# Fitting a minibinder to a phosphohistidine phosphatase

The binder covers a mostly helical surface of a phosphohistidine phosphatase from Alphaproteobacteria. In the middle lies a hydrophobic patch of leucines and a valine, flanked by arginines on one side and glutamates on the other.

Target sequence: MPRLVLFRHAKSAWDDPDLPDIDRPLSRRGRLAAALMGGFLAEEGLRPDLVLLSPALRTRDTWRRAAAAAGFEPPARTRAIPDLYMAEPDTALAILREEGAEAGTVLVQGHEPGTSALLRRLVGGRPEARLARAFEKFPTAAVAALDLPRPWAETGWGEAEFVLFATPKDLV

Starting binder, 63 residues: NDDDDLSEVEFYIDMMASMTEEQKEAFEKNAPKVFKFLKNFTEAYKKAKANGISFEEFLDLFL

The predicted pose of the binder on its target:
């Protein structure tokens, strides 16, 4: 059964107002959080077969640091997808349907508000109480995992089982 | 904000330094990869500090 991991980029630095948004780097706290969440992915068995990245520096760097800390060998196959930059849910689902292919686990490294919107629409109903906080706020570096009942190409709205939500704060 | 950023990173270093061996064993059992990263991070800082490297310089080199 396909598994989707939604991973919001870690905290950005806001030091340089002249930088285009796509070029904003991670803060030092964000770099640490990315690494911690990488360790968490490994511990929970959330190793992706395919990683789909927004091309923003903050999303690419979050995954790079998480993957290094996780120690995934061999490295996950990774693609930067231009349309994932600040993607709306319909765009993100279309990309998953097109790119998921035979992957068992796909990780999407993305942004708010699109990540939480995608989560809510894929689930389609109220989550269990222990997971409900993810529908209220999806913090930087947070991870959600969903199980999908159909192949990637056939994935639709309201069908996902929401199984895990974690933030950097949860790990300590 | 650099001050908030540094203090939150410093929290992790202080937390690791303050844990008893029993607390470390529990942390390692429950979250071995997260614990390993934090342990390696804090040990690297201790060595950097002993060699006269500032906290900010260490963070820029390691993170």
């Amino acid at each position: 059964m396909p598994r989707l991991v939604l991973f919001r980029h870690a905290k950005s630095a806001w030091d340089d107002p002249d930088l285009p948004d796509i070029d904003r780097p991670l803060s030092r706290r964000g770099r640490l959080a990315a690494a911690l969440m990488g360790g968490f992915l490994a511990e929970e068995g959330l190793r992706p077969d395919l990683v789909l990245l927004s091309p923003a520096l903050r999303t690419r760097d979050t995954w790079r640091r998480a993957a290094a800390a996780a120690g995934f060998e061999p490295p996950a196959r990774t693609r930067a997808i231009p349309d994932l930059y600040m993607a709306e849910p319909d765009t993100a689902l279309a990309i998953l349907r097109e790119e998921g292919a035979e992957a068992g686990t796909v990780l999407v490294q993305g942004h708010e508000p699109g990540t939480s919107a995608l989560l809510r629409r894929l689930v389609g109903g109220r989550p269990e109480a222990r997971l409900a906080r993810a529908f209220e706020k999806f913090p930087t570096a947070a991870v959600a995992a969903l199980d999908l009942p159909r192949p990637w190409a056939e994935t639709g709205w309201g069908e996902a089982e929401f199984v895990l939500f974690a933030t950097p704060k949860d790990l300590v | 904000n650099d001050d908030d950023d540094l203090s939150e990173v410093e929290f992790y270093i202080d937390m690791m330094a303050s844990m008893t061996e029993e607390q470390k064993e529990a942390f390692e059992k429950n979250a071995p990869k997260v614990f390993k990263f934090l342990k390696n991070f804090t040990e690297a800082y201790k060595k950097a500090k002993a060699n006269g490297i500032s906290f900010e310089e260490f963070l820029d080199l390691f993170l």

The structures are computed, and every effect on binding comes from a calculated assessment of the interface rather than from an experiment. Each mutant is compared with the parent sequence, meaning the best design up to that point. All substitutions are in the binder.

## 1. Leu63Glu

Leu63, the binder's C-terminal residue, rests against target Arg31 and Leu32, and its backbone hydrogen-bonds to target Arg65. Glutamate here is predicted to diminish binding greatly, so leucine stays. No reliable bound arrangement emerges. Although the nearby arginines might seem to invite an acid, nonpolar contact with Leu32 probably matters more.

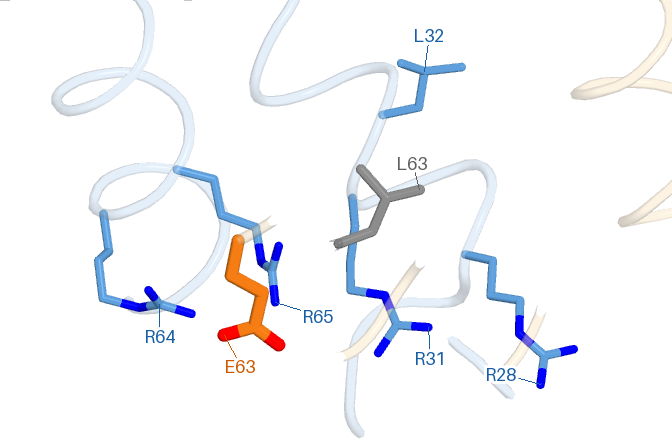
Leu63Glu overlaid on the parent pose near target Arg31, Leu32 and Arg65, with the old side chain gray, the new one orange and target residues blue. Here and below, any dashes link polar atoms that lie close in one sampled model; the text follows the consensus of the predictions, so the two can differ.

## 2. Val9Ile

Val9, in binder helix 1, touches target Arg29 and Leu32. With isoleucine the modelled interaction gets stronger, and this mutant becomes the parent sequence. Ile9 keeps those contacts and reaches target Arg28, which also gains a salt bridge from binder Glu56. The extra carbon likely fills spare room while preserving the branched, nonpolar shape.

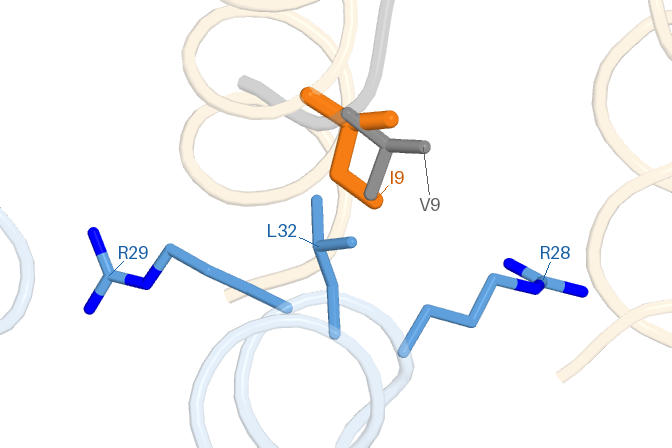
Val9Ile beside target Arg28, Arg29 and Leu32.

## 3. Leu59Asp

In binder helix 4, Leu59 lies against target Arg28. Aspartate brings a large predicted loss and is dropped. Asp59 forms salt bridges with target Arg31 and Arg65, and new packing appears elsewhere, but binder Asp5 loses its polar links to target Lys11, Ser27 and Arg29. The new charge pairs may come at the expense of more valuable ones.

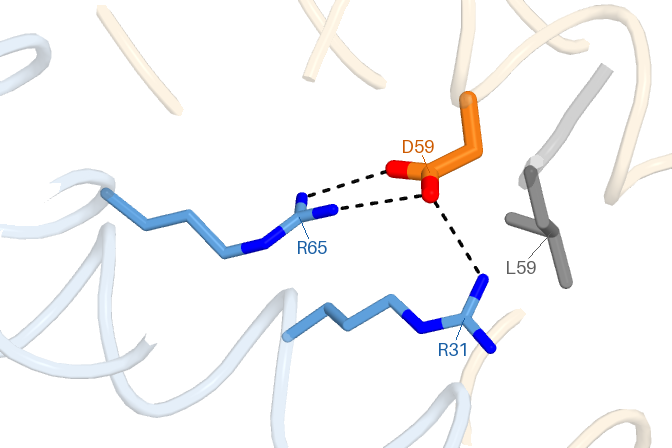
Leu59Asp with target Arg31 and Arg65, the parent overlaid on the mutant's pose.

## 4. Tyr12Leu

Tyr12 extends from binder helix 1 across target Leu32, Leu36 and Val172. The leucine mutant is far less likely to bind, by the model, and is set aside. It cannot be placed on the target with confidence. Hydrophobicity alone seems insufficient: spanning this patch may take the reach and breadth of an aromatic ring.

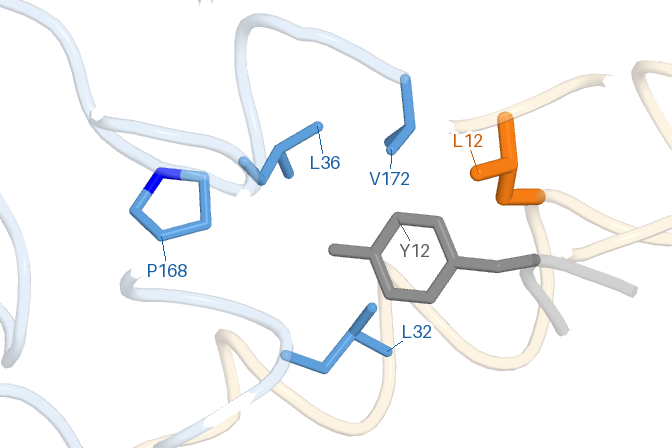
Tyr12Leu among target Leu32, Leu36, Pro168 and Val172.

## 5. Asp5Tyr

Asp5, in binder helix 1, makes salt bridges with target Lys11 and Arg29 and a hydrogen bond with target Ser27. Tyrosine makes the modelled interaction much weaker, so Asp5 remains. The mutant's placement is uncertain, but a bulky neutral ring presumably cannot replace a compact carboxylate among these positive groups.

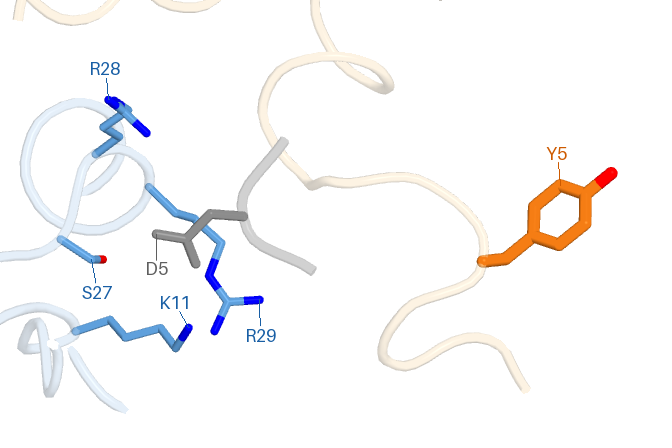
Asp5Tyr overlaid on the parent pose, with target Lys11, Ser27, Arg28 and Arg29.

## 6. Leu59Phe

Binder Leu59, which contacts target Arg28, now becomes aromatic. The predicted loss is large, and the parent sequence is retained. The model finds no convincing complex, so there are no new contacts to interpret. A rigid ring may simply be too bulky for this space.

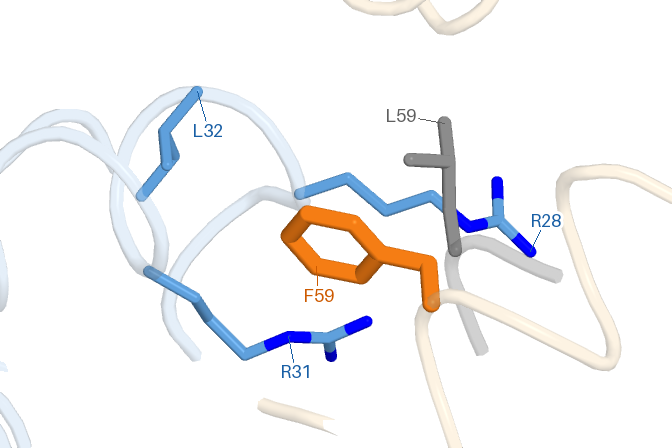
Leu59Phe near target Arg28, Arg31 and Leu32.

## 7. Ala31Arg

Ala31, in the loop before binder helix 3, only grazes target Glu43. Arginine is predicted to boost binding and joins Ile9 in the parent sequence. The new side chain lies against target Phe40 and forms salt bridges with target Glu43 and Glu44, while binder Phe27 reaches target Val172. These additions apparently outweigh the lost links from binder Glu56 to target Arg28 and from binder Leu63 to target Arg65. Arginine plausibly suits this edge because it offers a long stem for packing and a positive tip for the acids.

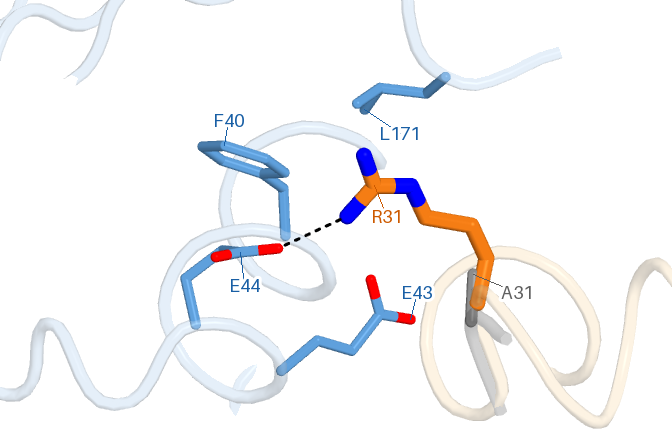
Ala31Arg with target Phe40, Glu43, Glu44 and Leu171.

## 8. Lys33Gly

Lys33, in binder helix 3, touches target Gly39, Ala42 and Glu43. It hydrogen-bonds to the backbone of target Ala70, and through its own backbone to Glu43. Glycine is predicted to diminish binding sharply and is not adopted. No dependable pose results. Lost side-chain contacts or a more flexible helix could contribute in this parent sequence, though neither is established.

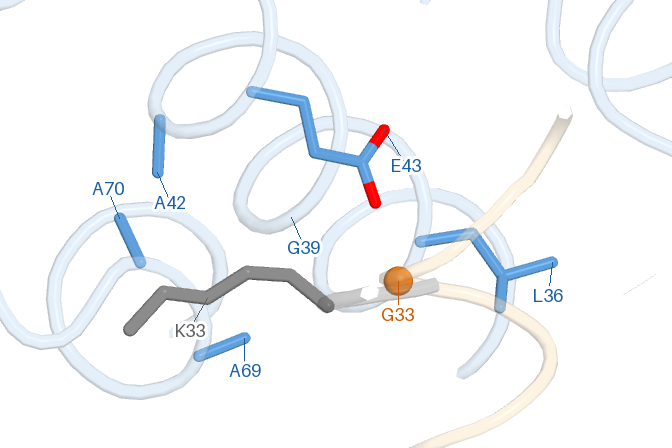
Lys33Gly overlaid on the parent pose, with target Gly39, Ala42, Glu43 and Ala70.

## 9. Asn1Ser

At the binder's N-terminus, Asn1 just brushes target Trp14. Serine leaves predicted binding essentially unchanged and is not carried forward. Ser1 has no persistent contact with the target, suggesting that this end residue contributes little.

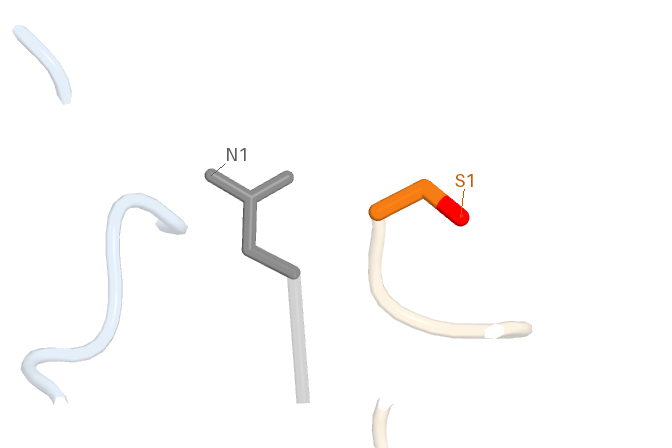
Asn1Ser, the parent overlaid on the mutant's pose, with no target residue close enough to draw.

## 10. Leu59Ala

This substitution trims binder Leu59, the neighbour of target Arg28, to a methyl side chain. The modelled interaction is about as strong as before, and leucine stays. Ala59 only skims target Arg28 and Arg31, while binder Asp5 trades its salt bridge with target Arg29 for one with Arg28. Taken with the aspartate and phenylalanine mutants, this suggests that position 59 tolerates a smaller nonpolar residue better than a negative charge or added bulk.

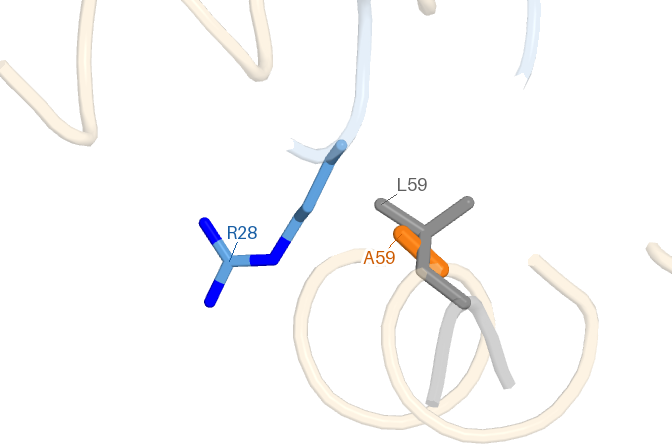
Leu59Ala beside target Arg28.

## 11. Glu8Asp

Glu8, in binder helix 1, lies against target Arg29 and forms a salt bridge with it. Shortening it to aspartate gives a predicted gain, and Asp8 enters the parent sequence. It makes the same kinds of contact, and binder Glu56 again touches target Arg28. A shorter acid may give up less freedom on pairing, but the contacts alone do not settle the cause.

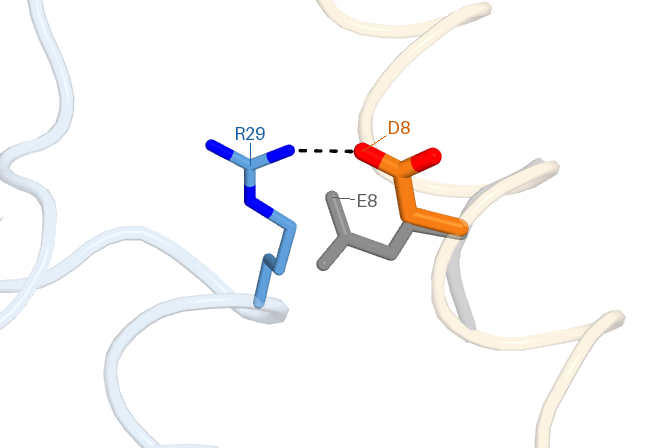
Glu8Asp beside target Arg29.

## 12. Lys33Gly

With Asp8 in place, binder Lys33 still contacts target Gly39, Ala42, Glu43 and Ala70. This time the glycine mutant is about as likely to bind as its parent, by the model, and Lys33 is retained. Gly33 keeps the backbone hydrogen bond to Glu43. Nearby, binder Val34 moves from target Leu36 and Gly39 to Phe40, binder Phe37 picks up Leu36, and binder Arg31 reaches target Leu171. Such repacking may compensate, but it does not explain why the same substitution fares so differently in mutant 8.

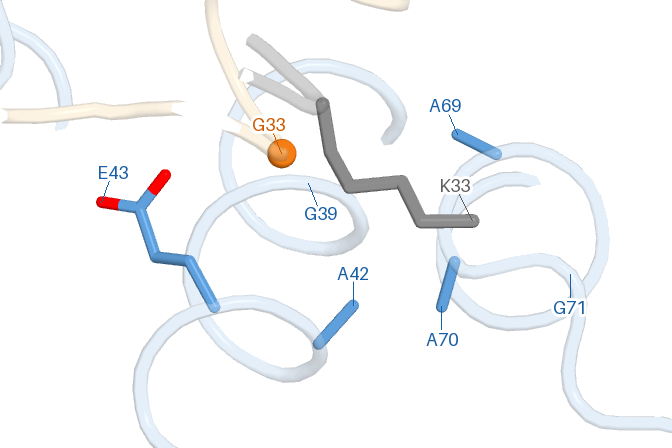
Lys33Gly with target Gly39, Ala42, Glu43 and Ala70.

## 13. Met15Lys

Met15, in binder helix 1, touches target Val172. Lysine produces no appreciable predicted change, so methionine remains. Lys15 still meets Val172, probably through its hydrocarbon stem. Binder Asp8 gains a salt bridge with target Lys169, and binder Phe11 settles against Lys169 and Val172. Additional contacts evidently need not improve a prediction.

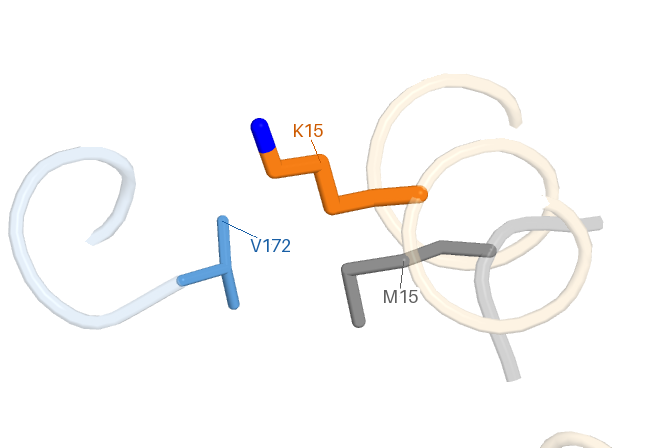
Met15Lys beside target Val172.

## 14. Asp5Gln

Binder Asp5 pairs with target Lys11 and Arg29 in the current parent sequence. With glutamine the modelled interaction gets far weaker, and the mutant is discarded. The binder shifts: Gln5 lies against target Lys169 and, among other rearrangements, binder Tyr12 leaves target Leu36 and binder Leu63 moves from target Arg31 to Arg28. Glutamine and tyrosine both remove the charge and add size, so a small acid appears to be important here.

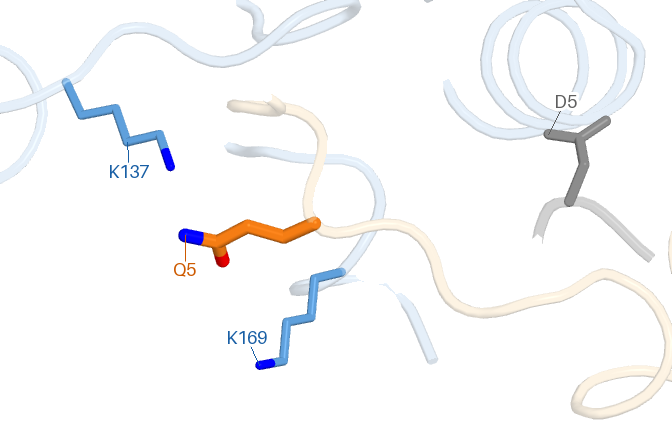
Asp5Gln with target Lys137 and Lys169, the parent overlaid on the mutant's pose.

## 15. Glu10Gln

Glu10 sits in binder helix 1 without any lasting contact with the target. Predicted binding holds level with glutamine, and the parent sequence stands. Gln10 is likewise disengaged, which is probably why removing this charge matters so little.

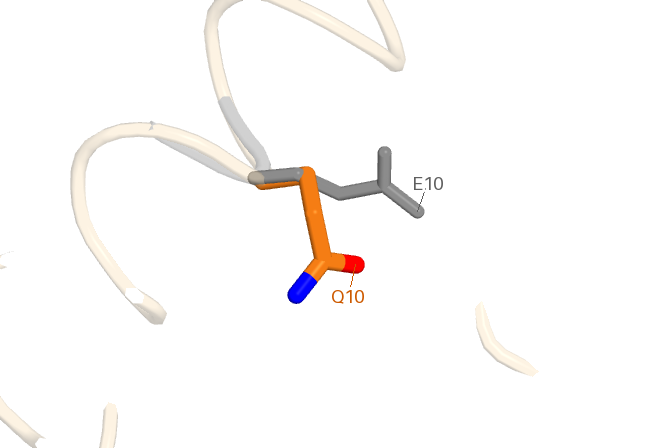
Glu10Gln, with no target residue near enough to show.

## 16. Asp2Glu

Asp2, at the start of binder helix 1, has no stable partner on the target. Glutamate yields neither a clear predicted gain nor a loss and is not kept. Glu2 does form a salt bridge with target Lys11, but a pair so near the chain end may be too mobile or solvated to add much.

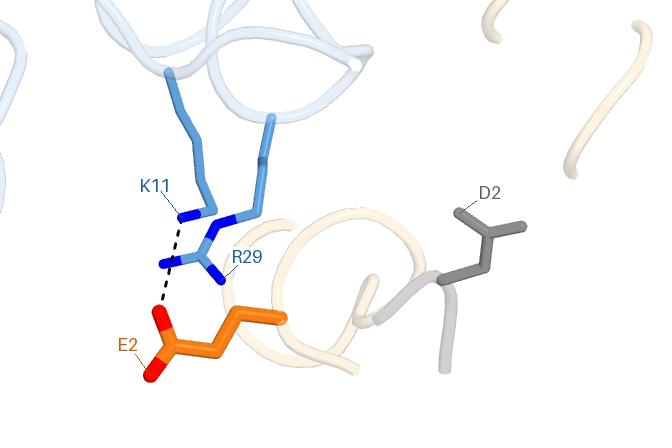
Asp2Glu with target Lys11 and Arg29, the parent overlaid on the mutant's pose.

## 17. Leu38Lys

Leu38, in binder helix 3, rests on target Leu36. By the model, the lysine mutant is much less likely to bind, so leucine is retained. No well-defined complex is predicted. The likely problem is the cost of burying a charge against the hydrophobic centre of the site.

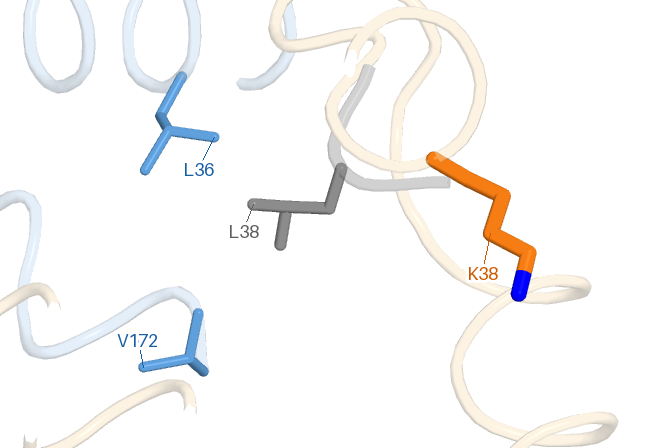
Leu38Lys overlaid on the parent pose, with target Leu36 and Val172.

## 18. Glu21Lys

Glu21, in binder helix 2, makes no sustained contact with the target. Reversing its charge leaves the modelled interaction much the same, and the parent sequence is unchanged. Lys21 also stays clear of the target, which probably explains the tolerance. Binder Asp3 gains contact with target Trp14, without evident benefit.

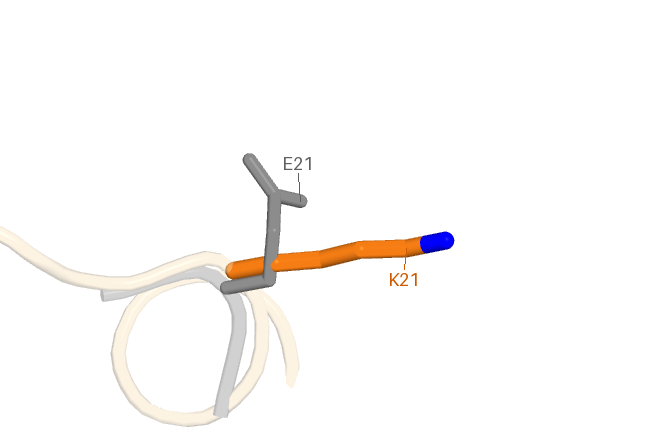
Glu21Lys, with no target residue within drawing range.

## The resulting design and what the target wants

The best design carries Glu8Asp + Val9Ile + Ala31Arg and is predicted to bind far better than the starting binder, with a confidently modelled interface.

Final sequence: NDDDDLSDIEFYIDMMASMTEEQKEAFEKNRPKVFKFLKNFTEAYKKAKANGISFEEFLDLFL

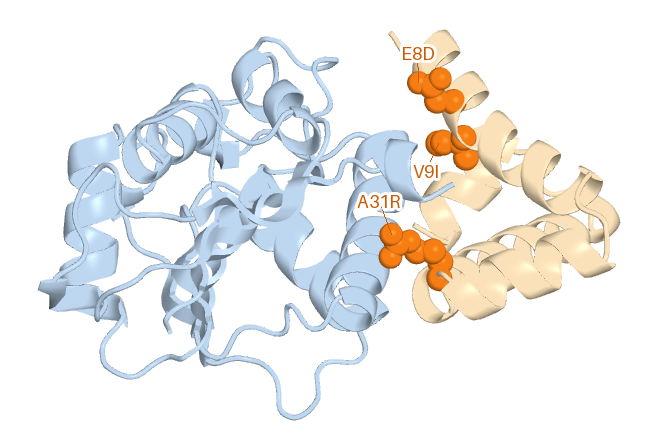
The whole final complex, with the target pale blue, the binder pale orange and the side chains of Glu8Asp + Val9Ile + Ala31Arg as orange spheres.

At the hydrophobic centre, formed by target Leu32, Leu36 and Val172, the predictions favor well-fitted nonpolar surfaces on the binder: isoleucine at 9, the tyrosine ring at 12, and leucines at 38 and 63. Binder Val34 and Phe37 also cover this patch, although no mutant tests them.

At the edges, they favor complementary charges. Short acids at binder positions 5 and 8 meet target Arg29, with Asp5 also reaching target Lys11, and the untested binder residues Glu56 and Asp60 pair with target Arg28. On the opposite side, arginine at binder position 31 engages target Phe40, Glu43 and Glu44. Lysine is the safer choice at binder position 33, where glycine gives inconsistent results.

The predictions argue against larger neutral residues at binder position 5, leucine at 12, lysine at 38 and glutamate at 63. Position 59 accepts leucine or alanine but disfavors aspartate and phenylalanine, while the substitutions tried at 1, 2, 10, 15 and 21 make little difference. Overall, the model favors a close nonpolar fit in the middle, with opposite charges paired around it wherever they leave that fit and the Asp5 salt bridges intact.